Researcher: The target is a phosphatidylethanolamine/phosphatidyl-N-methylethanolamine N-methyltransferase from Hyphomicrobiales, possibly just one domain of it. The site combines its N-terminal helix with loops and a strand, mostly from near the C-terminus. The binder is a three-helix minibinder of 64 residues.

Target sequence: MTELNAFAAQLLRRPRQVSALAPSSPTLCQLMAGQLPRWARRVAEFGPGTGNITREILKLGIDPGELFLYEVNPVFCRMLRDRHPDVTVFYEPAEALAYHGPQQVDAVVSGLPLLSMSAAQQQAILTAAFSRLGPDGVYIQFTYGLFSPLRRSVADSLGLEFTRSPRVWRNLPPAVVYVYRRKRN

Starting binder: REVTADEFTKAATYVFAYEMVRDIPPDAPDPHLAEDRREAEAVVEAFEREGEFTYEEALEILRQ

Modeller: Every structure and outcome here is computed, and no binding has been measured. Each step mutates the running best, initially the starting binder, and is compared with it.

Researcher: What happens with H32D and V43I?

Modeller: The pair ranks worse. In binder helix 2, His32 lies against target Arg164 and Val43 against target Trp169. An aspartate might be expected to pair with that arginine, but the variant cannot be placed reliably, so there are no new contacts to interpret.

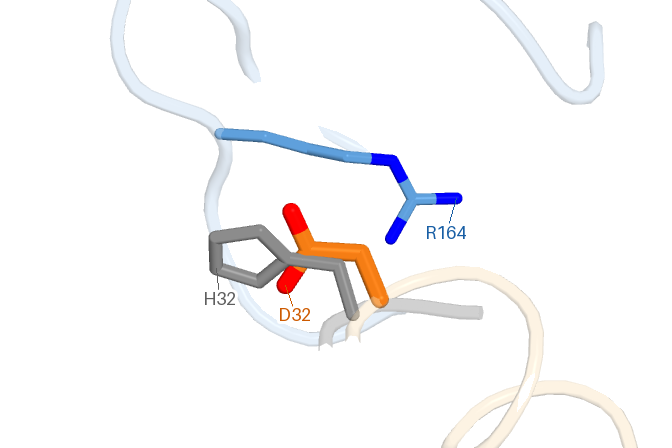
H32D beside target Arg164, with the old side chain gray, the new one orange and the target's residues blue. These views use one predicted model apiece and draw its polar contacts as dashes; some don't hold up in repeat predictions, and the text doesn't count them.

Researcher: And V15I with L33F?

Modeller: Predicted affinity is lower. Binder Val15, in helix 1, meets target Phe7, while binder Leu33, in helix 2, meets target Leu146 and Phe147. Both mutations add hydrophobic bulk, so crowding is possible, though the variant's position is uncertain.

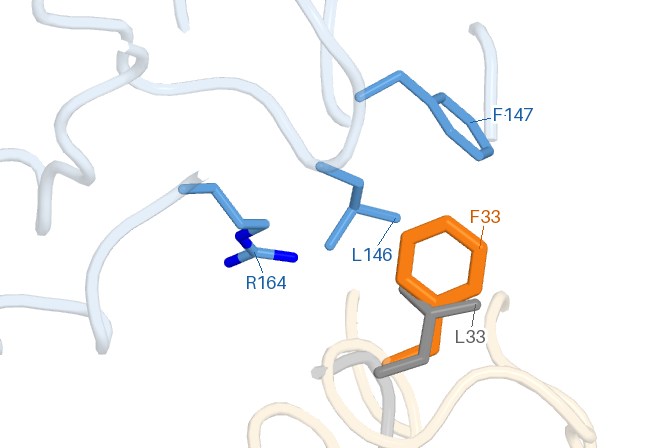
L33F with target Leu146, Phe147 and Arg164.

Researcher: What about A40Y and L62F?

Modeller: They are predicted to destabilize the complex greatly. Binder Ala40 sits against target Trp169. In helix 3, binder Leu62 touches target Phe7 and makes a backbone hydrogen bond to target Arg14. Aromatic rings may not fit these spaces, but no dependable arrangement emerges to show it.

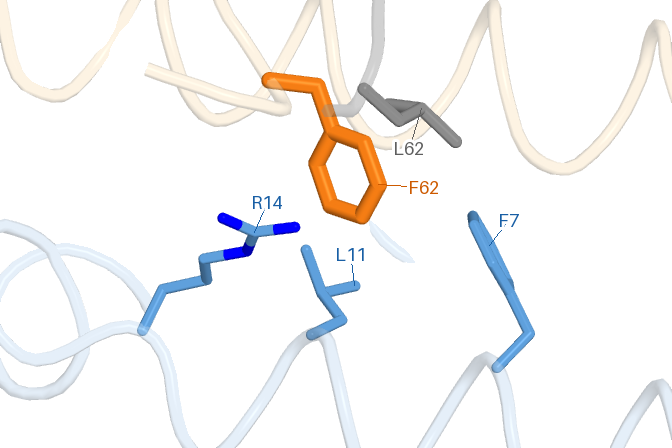
L62F with target Phe7, Leu11 and Arg14.

Researcher: How do F8Y and F16Y fare?

Modeller: They rank about the same, so neither is kept. Binder Phe8 touches target Leu11, Arg14 and Gln17, whereas tyrosine retains only Gln17. Binder Phe16 nestles among target Leu4, Phe7, Arg167, Trp169 and Pro174. Tyrosine there keeps most of that packing and hydrogen bonds to target Arg167 and the backbone of Tyr144 and Pro174. Binder Met20 and Asp23 also gain contact with target Leu4. Gains may offset losses, or the new bonds may only repay the cost of taking a hydroxyl out of water.

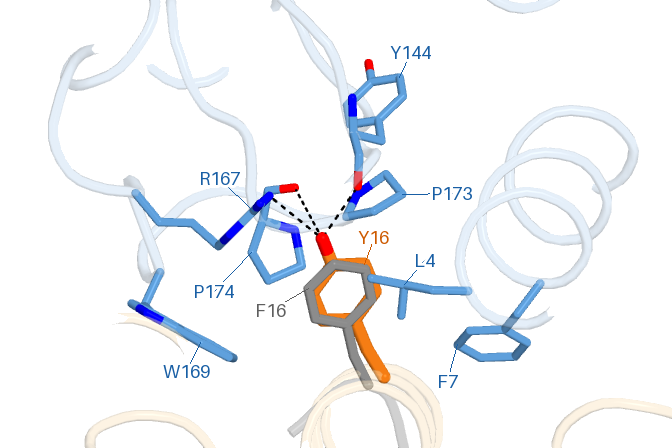
F16Y amid target Leu4, Phe7, Tyr144, Arg167, Trp169 and Pro174.

Researcher: What do F8S and H32E do?

Modeller: This step ranks far worse and leaves the binding mode unresolved. Serine removes the ring covering target Leu11, and glutamate replaces the histidine beside target Arg164. Lost hydrophobic packing is plausible, but either mutation could be responsible.

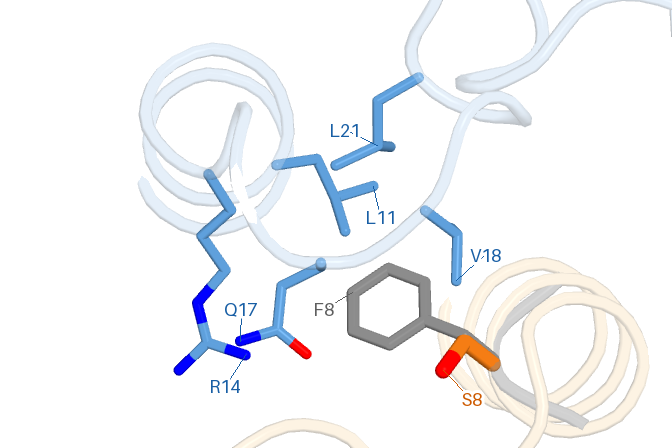
F8S, overlaid on the earlier design's pose, with target Leu11, Arg14, Gln17, Val18 and Leu21.

Researcher: And A17M with L62Q?

Modeller: Predicted affinity is much lower, with no trustworthy placement. Binder Ala17, in helix 1, rests on target Trp169, where methionine may be too long. Glutamine puts a polar amide where leucine offered hydrocarbon to target Phe7.

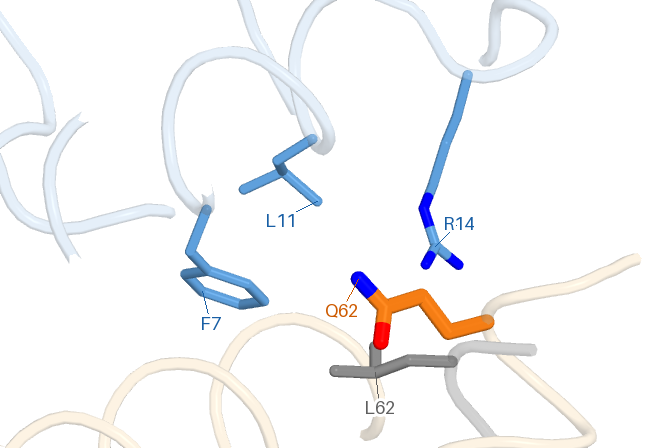
L62Q with target Phe7, Leu11 and Arg14.

Researcher: What about K10A and R63S?

Modeller: They rank worse. Binder Lys10 has no consistent target contact, binder Arg63 only grazes target Arg14, and the variant's position is unclear. The contacts do not explain this result.

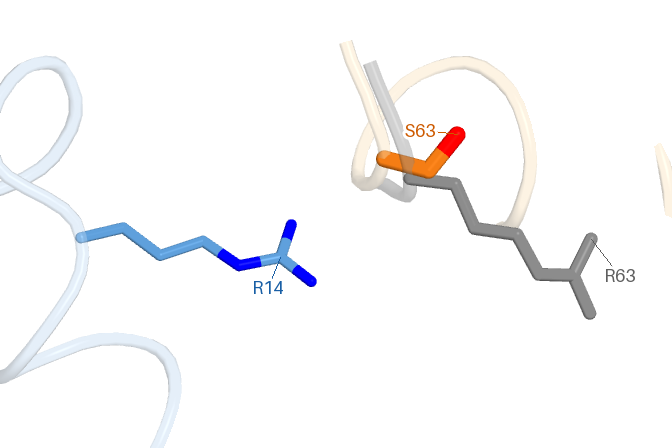
R63S near target Arg14.

Researcher: How about H32Y and E39Y?

Modeller: These are predicted to destabilize the complex. Binder Glu39, in helix 2, lies against target Trp169 and hydrogen bonds to it, as suits a carboxylate near an indole NH. The tyrosines may disturb that bond or the contact with target Arg164, though their own contacts cannot be assigned.

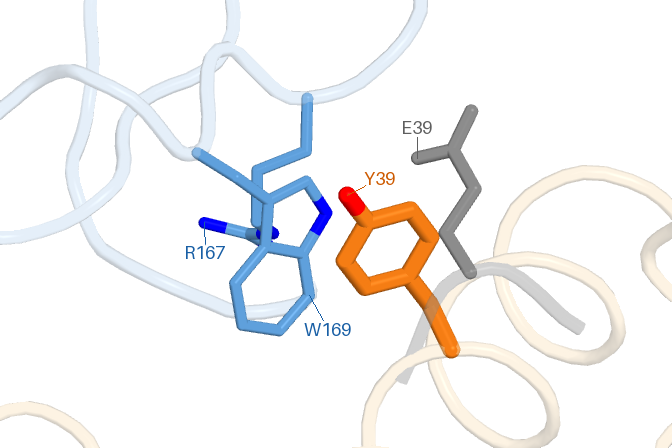
E39Y with target Arg167 and Trp169.

Researcher: What comes of T9F and D36W?

Modeller: The variant ranks far worse and has no reliable docking. Binder Thr9 touches target Leu172, and binder Asp36 forms salt bridges with target Arg164 and Arg167. Bulky, neutral tryptophan cannot replace those charge pairs, which makes it the likelier cause.

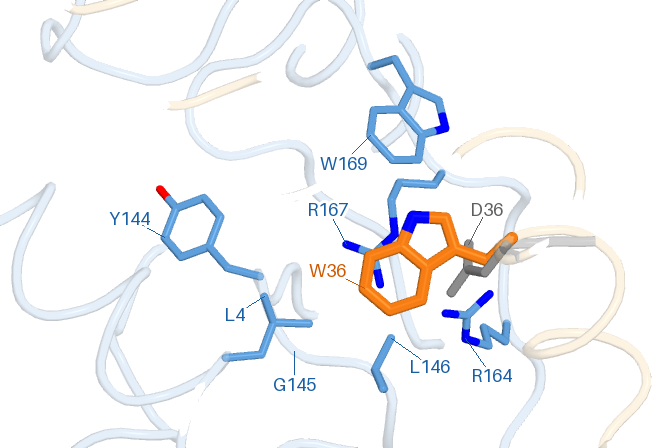
D36W, overlaid on the earlier design's pose, with target Leu146, Arg164, Arg167 and Trp169.

Researcher: And M20Y with E35N?

Modeller: Predicted affinity is far lower. Binder Met20 fits among target Leu146, Arg167 and Trp169, while binder Glu35 hardly reaches target Pro166. A rigid ring may suit that space less than a flexible chain, although the new geometry is undetermined.

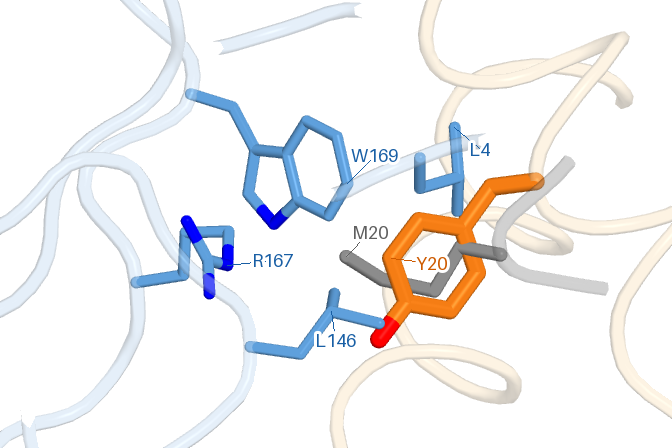
M20Y with target Leu4, Leu146, Arg167 and Trp169.

Researcher: What about F16W and D23F?

Modeller: That combination ranks worse, without a well-defined complex. Binder Asp23 only brushes target Met1. The pocket around binder Phe16 accommodated tyrosine, but tryptophan's double ring may be too large.

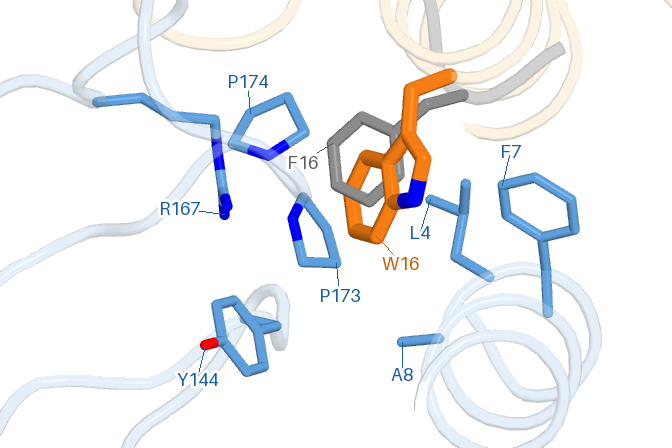
F16W amid target Leu4, Phe7, Ala8, Tyr144, Arg167 and Pro174.

Researcher: How do D23P and L33E compare?

Modeller: They are predicted to destabilize the complex severely, so the starting binder remains the running best. No clear pose emerges. Proline may distort the end of binder helix 1, and glutamate brings charge to where leucine met the oily target pair Leu146 and Phe147.

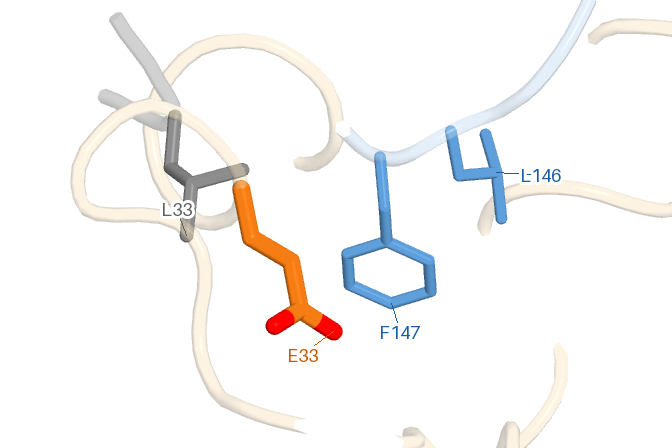
L33E with target Leu146 and Phe147.

Researcher: And E19K with D23E?

Modeller: This step ranks far better and becomes the running best. Binder Glu19 only skimmed target Leu4, whereas lysine forms a salt bridge with target Glu3 and lies against target Phe7. Binder Glu23, one carbon longer than aspartate, packs against target Glu3 and Leu4 and hydrogen bonds to their backbone, despite the like charge on Glu3. Together they appear to secure the start of the target's N-terminal helix.

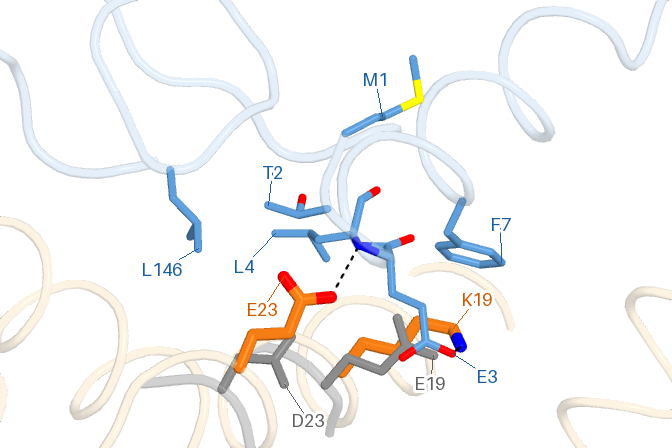
D23E and E19K with target Met1, Thr2, Glu3, Leu4 and Phe7.

Researcher: What happens with T9F and V43I?

Modeller: Predicted affinity is higher, and both are carried forward. Binder Phe9 keeps threonine's contact with target Leu172 and also reaches target Leu21 and Arg170, plausibly burying more surface. Binder Ile43 meets target Trp169 as valine did. Both mutations appeared in earlier losing steps, which casts suspicion on their partners, D36W and H32D, though the background has also changed.

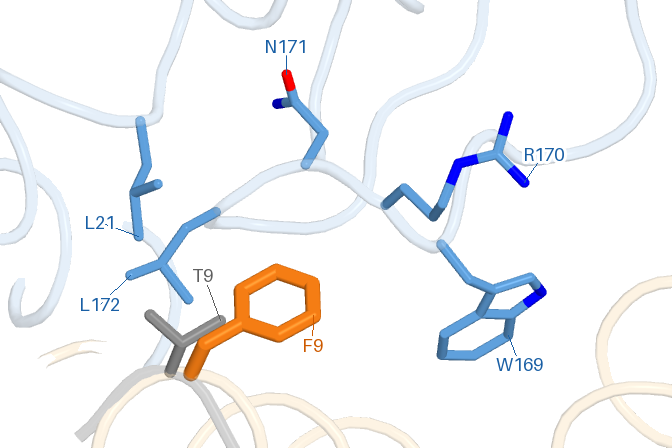
T9F with target Leu21, Trp169, Arg170, Asn171 and Leu172.

Researcher: What about A12G and L62V?

Modeller: They are predicted to stabilize the complex and join the running best. Binder Ala12 rested on target Leu11 and Leu172, while glycine makes only glancing contact with target Phe7 and Leu172. Binder Val62 still meets target Phe7, but the backbone hydrogen bond moves from target Arg14 to Gln10. Smaller residues might let the surfaces settle differently, but the contacts offer no clear explanation.

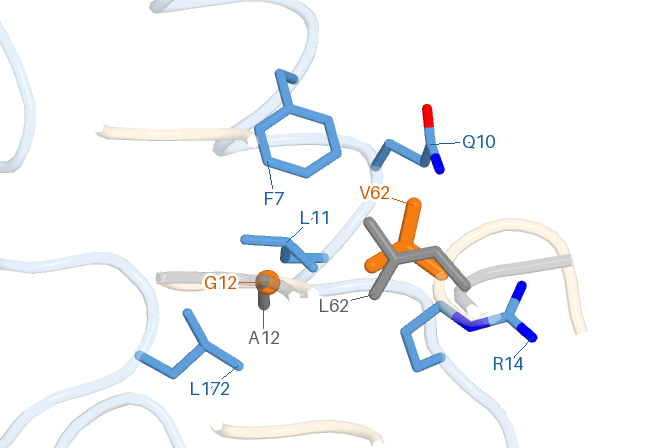
L62V and A12G with target Phe7, Gln10, Leu11, Arg14 and Leu172.

Researcher: How do E23Q and I43F fare?

Modeller: Predicted affinity is essentially unchanged, and neither is retained. Binder Gln23 sheds the like charge near target Glu3 but loses the backbone hydrogen bonds, touching target Thr2 and Leu146 instead. Those effects may cancel. Binder Phe43 stays on target Trp169, and binder Val62 picks up target Leu11.

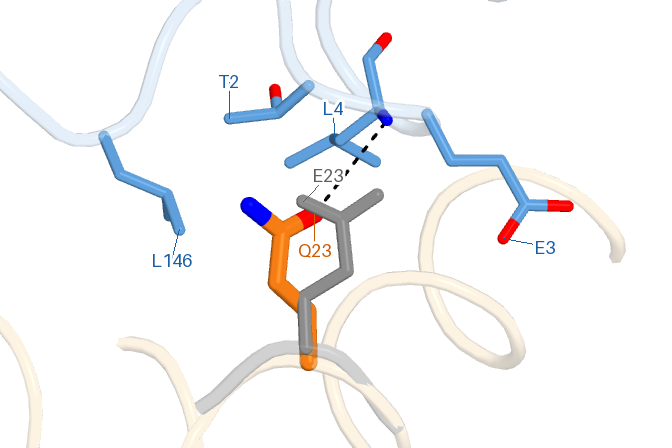
E23Q with target Thr2, Glu3, Leu4 and Leu146.

Researcher: And M20L with R63N?

Modeller: They rank about level with the running best, which stands. Binder Leu20 meets target Leu4, Leu146, Arg167 and Trp169 just as methionine does, suggesting that either aliphatic shape fits. Binder Asn63 turns a marginal contact with target Gln10 into a hydrogen bond, without evident net benefit.

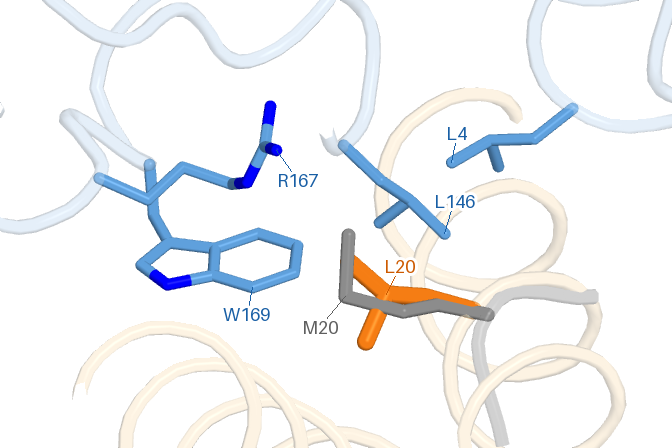
M20L with target Leu4, Leu146, Arg167 and Trp169.

Researcher: What do E23V and A40F do?

Modeller: They rank far worse and are dropped. The variant has no credible placement. Valine cannot make glutamate's side-chain hydrogen bonds to the backbone of target Glu3 and Leu4, and phenylalanine may crowd target Trp169, as suspected for A40Y.

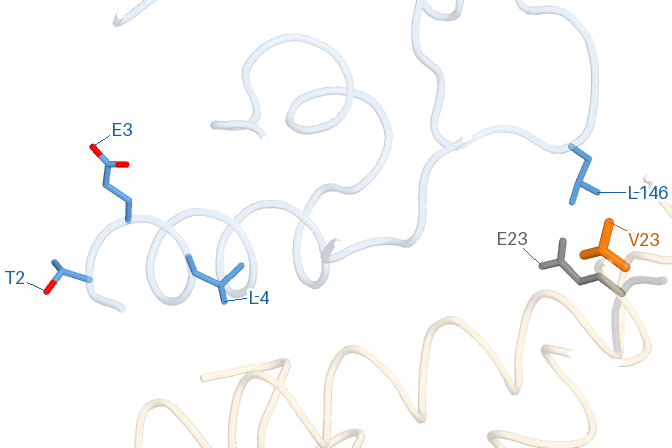
E23V with target Thr2, Glu3, Leu4 and Leu146.

Researcher: Which design is best overall?

Modeller: The one carrying T9F, A12G, E19K, D23E, V43I and L62V. It ranks far better than the start, and its interface is predicted with confidence.

Final binder: REVTADEFFKAGTYVFAYKMVREIPPDAPDPHLAEDRREAEAIVEAFEREGEFTYEEALEIVRQ

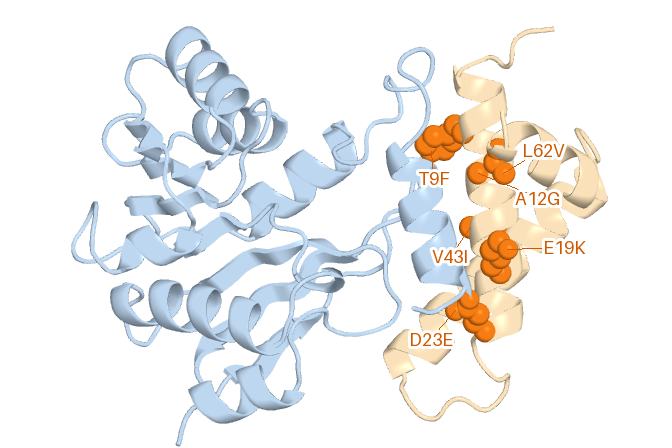
The whole final complex, with the target pale blue, the binder pale orange and side chains that differ from the start as orange spheres.

Researcher: So what does this target want from a binder?

Modeller: The predictions favor a hydrophobic face on helix 1 with polar anchors at its end. Binder Phe8 and Phe9 cover target Leu21 and Leu172, binder Val15 and Phe16 meet target Phe7, and methionine or leucine suits position 20. Binder Lys19 pairs with target Glu3, while binder Glu23 reaches the nearby target backbone.

On helix 2, they favor leucine at 33 for target Leu146 and Phe147, and aspartate at 36 for target Arg164 and Arg167. Around target Trp169, they favor alanines at binder positions 17 and 40, a hydrogen-bond acceptor at 39 and a hydrophobic residue at 43. On helix 3, valine at 62 does well alongside glycine at 12 in helix 1.

They disfavor aromatic rings at binder positions 20, 36 and 40, tryptophan at 16, serine at 8, charge or a ring at 33, and each replacement tried for binder His32. Since every step pairs mutations, these preferences for single positions remain inferences.